# A Minibinder Against Peptococcus Acyl-CoA Hydrolase

Target, acyl-CoA hydrolase from Peptococcus: MRPTELSFEIMLRPEWLNGSQTYHGGEMLKLMDELCGSLATVYDPRTYVTGFIHGVSLSGSPTVRNIIRGHATICYTTARTVAMEVTLYYRKRSELQAEEKICAHGYYVFVATDGTGPIQPYTQADGDKADRLKKDIAAYLQAAPTD

Starting binder, 94 residues: SPHSAVVEAIYLPDGNLNIRITRNDGKVYIIKIVRLLPYIQVREFRWVDDDGDTITLRLFLDGLRVVEAELRVRDKDTGRVHDYEVELRIRHAN

The site centred on the target strand from Thr4 to Ile10, which paired with the binder's fourth strand through backbone hydrogen bonds. Beside it, a binder loop met helical target residues including Trp16, Glu34 and Thr41. All structures and binding effects described here were computed, not measured.

Each design made substitutions in the baseline, the best binder up to that point.

## Design 1: Ile40→Arg and Glu44→His

With Ile40→Arg and Glu44→His, the binder was predicted to bind less readily. Its loop residue Ile40 had packed against target Phe8 and Ile10, whereas arginine only grazed the strand. His44 kept the backbone bond to target Ser7, but binder Gln41 lost its bond to target Glu9. Neither substitution could be blamed separately, and both were dropped.

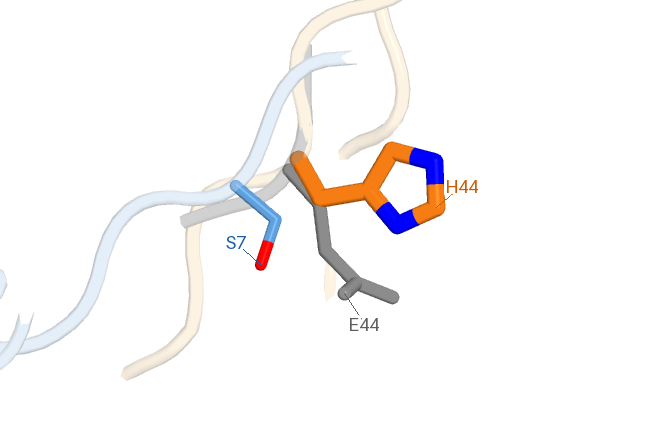
Glu44→His beside target Ser7, with the old side chain gray, the new one orange and the target blue. In every panel, a dashed line is a polar contact in that particular model; the text follows the consensus of the predictions, so the two can differ.

## Design 2: Tyr39→Trp

After Tyr39→Trp, predicted affinity was about maintained. Tyrosine in this loop had rested against target Ile10, Arg13 and Trp16. The larger indole also reached target Leu31 and Glu34, but the broader contact brought no evident benefit, and the baseline stood.

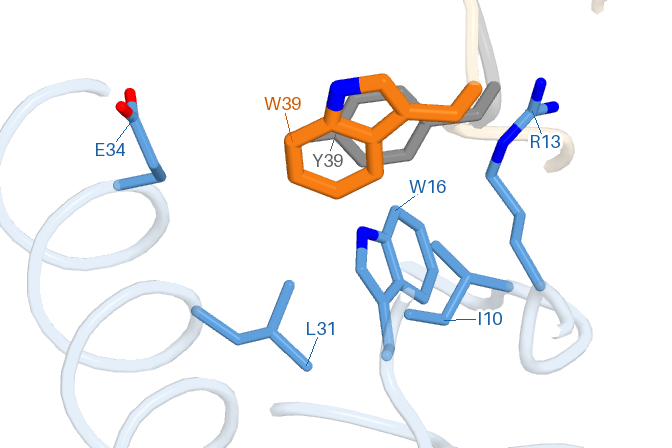
Tyr39→Trp among target Ile10, Arg13, Trp16, Leu31 and Glu34.

## Design 3: Val34→Leu and Tyr39→Glu

The variant with Val34→Leu and Tyr39→Glu showed a computed loss in affinity. Leucine met target Thr41 as valine had. Glu39 gave up the contact with target Arg13 and brought its negative charge near target Glu34. Repulsion was a plausible cause, though the two loop substitutions were not separated. Neither was kept.

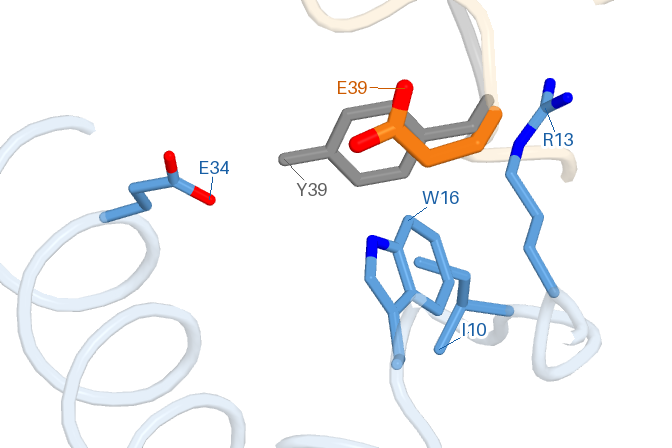
Tyr39→Glu with target Ile10, Arg13, Trp16 and Glu34.

## Design 4: Asp50→Asn

Within the binder, Asp50→Asn scarcely altered modelled affinity. The loop aspartate had only brushed target Met1, and asparagine made no lasting contact. This peripheral charge appeared unimportant, and the baseline was retained.

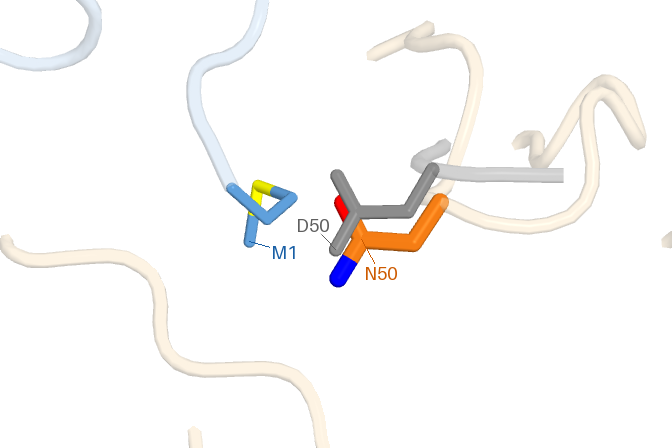
Asp50→Asn near target Met1.

## Design 5: Ile30→Trp

Carrying Ile30→Trp, the binder was expected to bind less readily. Both residues, on the third strand, made only marginal contact with target Met1, so the interface did not explain the loss. Isoleucine stayed.

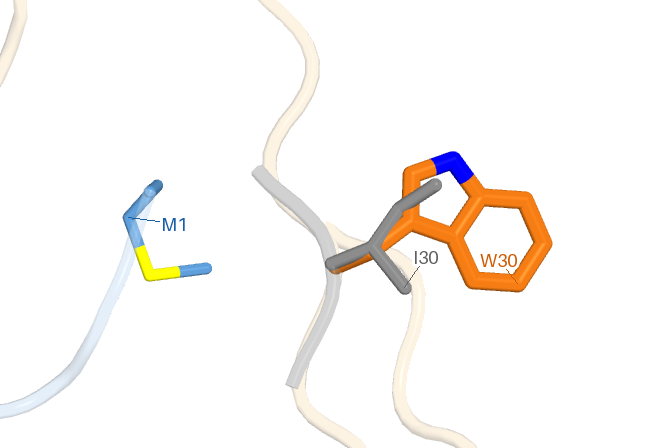
Ile30→Trp near target Met1.

## Design 6: Glu44→Gly and Asp49→Glu

Following Glu44→Gly and Asp49→Glu, predicted affinity worsened sharply. Binder Glu44 had bonded to the backbone of target Ser7, while Asp49 had skimmed target Met1. The variant could not be placed reliably on the target and was discarded. Flexible glycine may have destabilised the fourth strand, but its effect was not isolated.

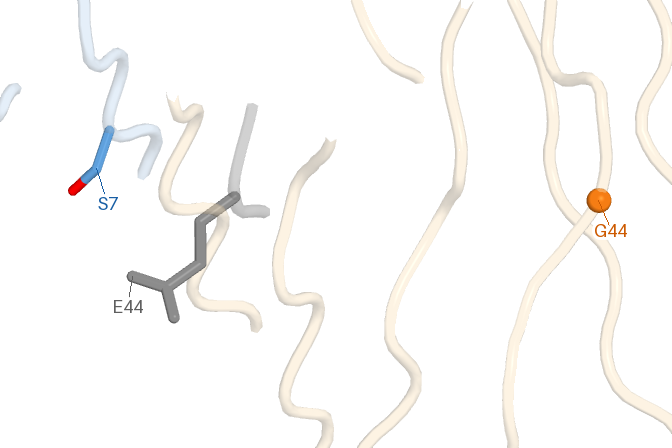
Glu44→Gly near target Ser7, with the variant laid onto the earlier design's pose.

## Design 7: Tyr39→Trp and Gln41→Ile

Combining Tyr39→Trp and Gln41→Ile gave a computed gain in affinity. Trp39 lay against target Ile10 and Trp16. Ile41 preserved glutamine's backbone bond to target Glu9 and its contact with Met11, and added packing against Glu9, which also formed a salt bridge with binder Arg58.

Since tryptophan alone had been neutral, the gain probably depended on isoleucine, whose branched, nonpolar side chain suits a strand. Both substitutions entered the baseline.

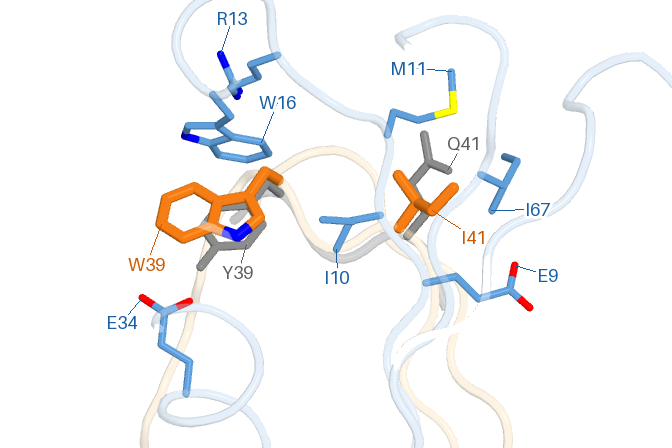
Tyr39→Trp and Gln41→Ile with target residues including Glu9, Ile10, Met11 and Trp16.

## Design 8: Ile41→Ala

The Ile41→Ala substitution decreased modelled affinity. Alanine held the backbone bond to target Glu9 but lost the packing against Glu9 and Met11. This supported a role for the side chain beyond strand pairing, and Ile41 remained.

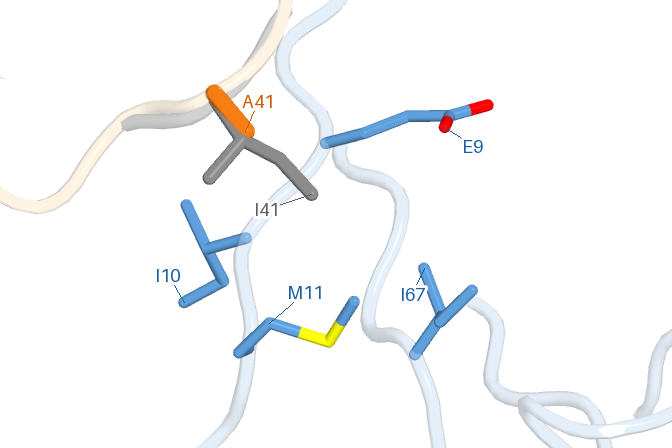
Ile41→Ala with target Glu9, Ile10, Met11 and Ile67.

## Design 9: Ile30→Val and Glu44→Asn

With Ile30→Val and Glu44→Asn, the binder was predicted to bind less readily. Val30 still hardly reached target Met1, and Asn44 retained the backbone bond to target Ser7. The unchanged contacts implicated neither substitution, and both were set aside.

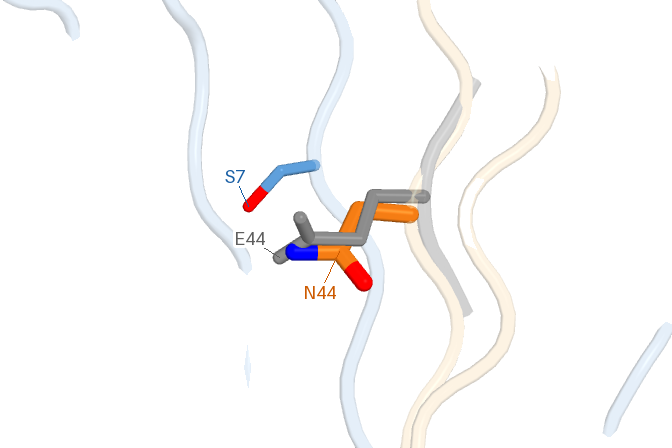
Glu44→Asn beside target Ser7.

## Design 10: Leu37→Tyr

After Leu37→Tyr, predicted affinity improved greatly. Both loop residues packed against target Glu34, though a broad ring with a polar hydroxyl may have suited that charged helical surface better. Elsewhere, binder Ile33 gained contact with target Thr41 and Pro45, and Trp39 with target Arg13, while other contacts lapsed, including the salt bridge to target Glu9. These exchanges did not clearly explain so large a gain. Tyr37 joined the baseline.

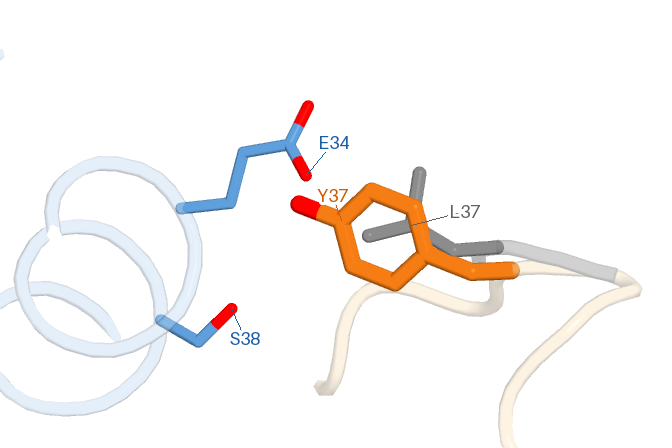
Leu37→Tyr beside target Glu34 and Ser38.

## Design 11: Arg46→Lys

The Arg46→Lys variant showed essentially no change in computed affinity. Lysine kept the strand's backbone bonds to target Thr4 and Glu5 and the packing against Glu5, but lacked arginine's salt bridge to it. That bridge seemed dispensable, although Arg46 stayed.

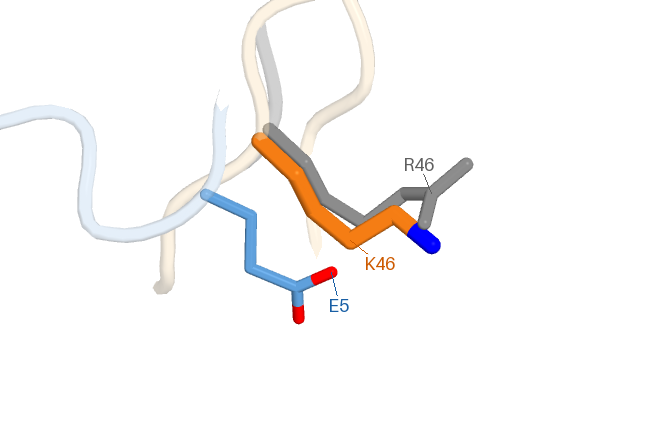
Arg46→Lys beside target Glu5.

## Design 12: Phe45→Glu

Within the fourth strand, Phe45→Glu left modelled affinity about the same. Glutamate still met target Pro3 and Leu6, despite their nonpolar character. New contacts from binder Val34 and Arg35 may have offset those lost by binder Ile31 and Ile33. Phenylalanine was retained.

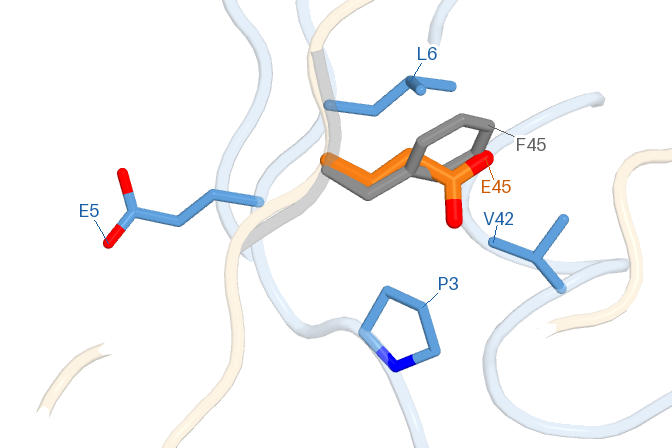
Phe45→Glu with target Pro3, Glu5, Leu6 and Val42.

## Design 13: Glu44→His

Bearing Glu44→His alone, the binder was expected to bind less readily. Histidine kept the backbone bond to target Ser7 and added packing there, while binder Ile41 lost contact with target Met11. Either that loss or the missing negative charge could have mattered. The baseline stood.

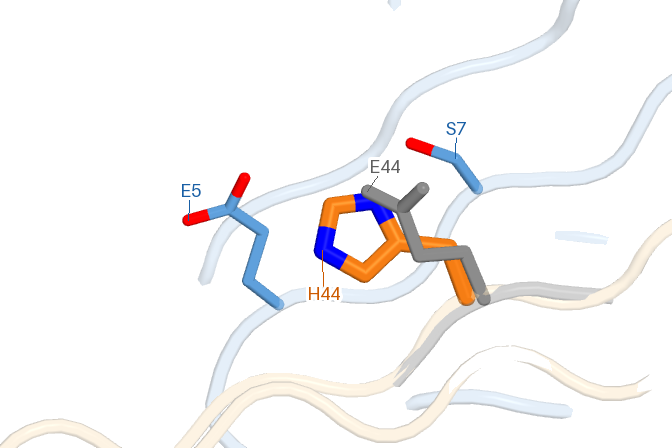
Glu44→His with target Glu5 and Ser7.

## Design 14: Lys32→Arg

Following Lys32→Arg, predicted affinity worsened. The third-strand lysine had lightly touched target Thr41, Val42 and Pro45. Arginine settled against Pro45, while binder Ile33 lost its contacts with target Thr41 and Pro45, possibly an unfavorable trade. Lysine stayed.

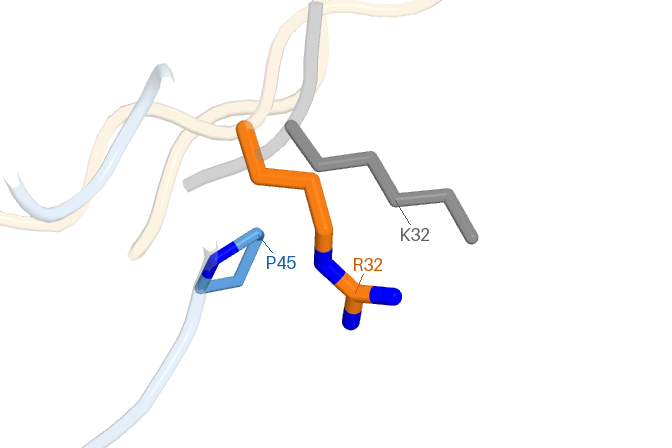
Lys32→Arg beside target Pro45.

## Design 15: Glu44→Tyr

The Glu44→Tyr variant showed a computed loss in affinity. Like histidine, tyrosine added packing against target Ser7 and preserved the backbone bond. Every design lacking Glu44 had fared worse, suggesting that its charge was useful, perhaps through attraction to nearby target Arg69, although no salt bridge appeared. Glutamate remained.

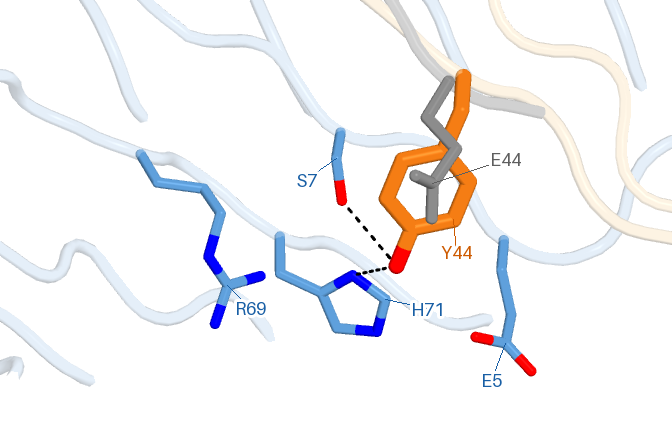
Glu44→Tyr with target Glu5, Ser7, Arg69 and His71.

## Design 16: Arg43→Met

Within the fourth strand, Arg43→Met increased modelled affinity. Arginine had only skirted target Leu6, Ser7, Phe8 and Ser38. Methionine packed against Leu6 and Phe8, a hydrophobic patch that probably preferred an uncharged partner. Binder Arg35 also gained contact with target Gly37 and Ser38, including a backbone hydrogen bond to the latter. Met43 entered the baseline.

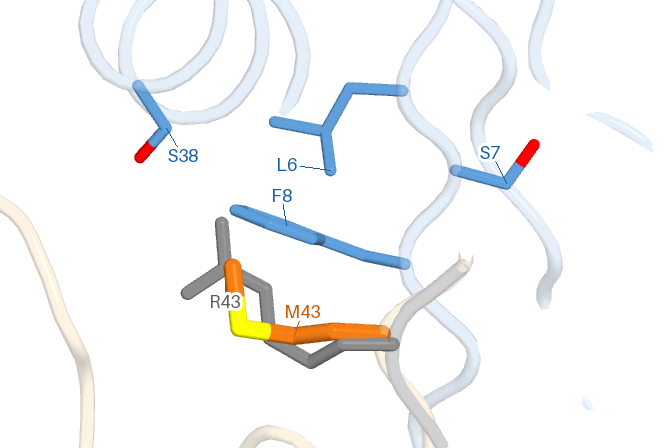
Arg43→Met with target Leu6, Ser7, Phe8 and Ser38.

## Design 17: Arg35→Pro

With Arg35→Pro, the binder was predicted to bind much as before. The loop arginine had lain against target Gly37, Ser38 and Thr41 and hydrogen-bonded to Ser38 and Tyr48. Proline merely grazed Ser38, and binder Met43 lost contact with target Leu6. Either those contacts contributed little or a stiffer loop compensated. Arginine was kept.

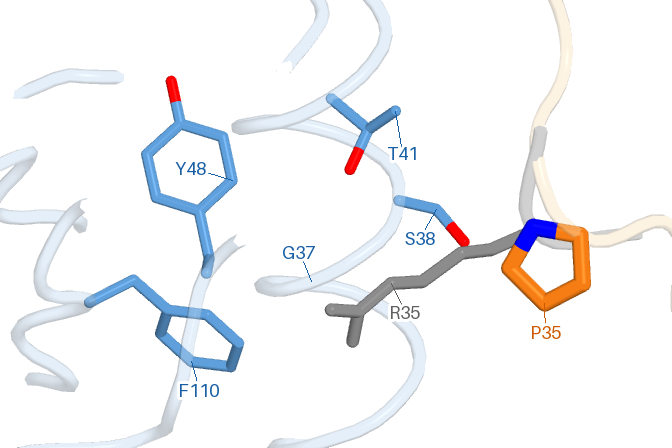
Arg35→Pro with target Gly37, Ser38, Thr41, Tyr48 and Phe110.

## The resulting binder

Design 16 was the best overall. It carried Leu37→Tyr, Tyr39→Trp, Gln41→Ile and Arg43→Met, had a confidently modelled interface, and was predicted to bind far better than the starting binder.

Final sequence: SPHSAVVEAIYLPDGNLNIRITRNDGKVYIIKIVRLYPWIIVMEFRWVDDDGDTITLRLFLDGLRVVEAELRVRDKDTGRVHDYEVELRIRHAN

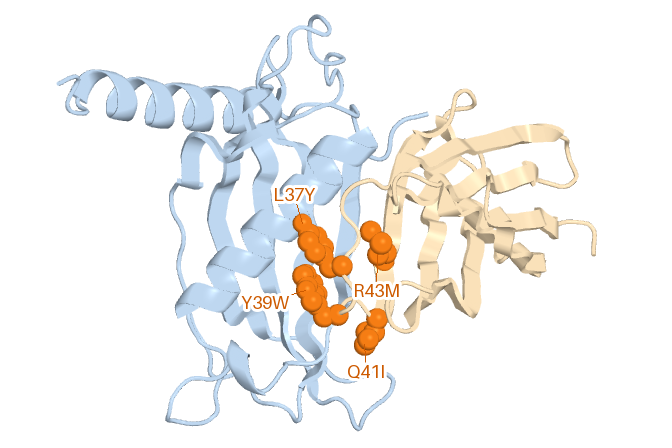
The final complex, with the target pale blue, the binder pale orange and the side chains that differ from the start as orange spheres.

## What the target wants from a binder

The predictions favored a binder strand, positions 41 to 46, paired with target Thr4 to Glu9 and reinforced by nonpolar side chains: isoleucine at 41 against target Glu9, Ile10 and Met11, and methionine at 43 against target Leu6 and Phe8. Position 44 fared best as glutamate, even when replacements made more contact.

In the adjoining loop, they favored tyrosine at 37, which gave the largest gain and finally lay against target Phe8 and Glu34. Either tyrosine or tryptophan served at 39, against target Ile10 and Trp16. Binder positions 35, 45, 46 and 50 tolerated the replacements tried.

The predictions argued against shrinking binder Ile41 to alanine, replacing Glu44, or placing tryptophan at 30 or arginine at 32. Glutamate at 39, arginine at 40 and glycine at 44 also looked unfavorable, though each was tried only alongside another substitution.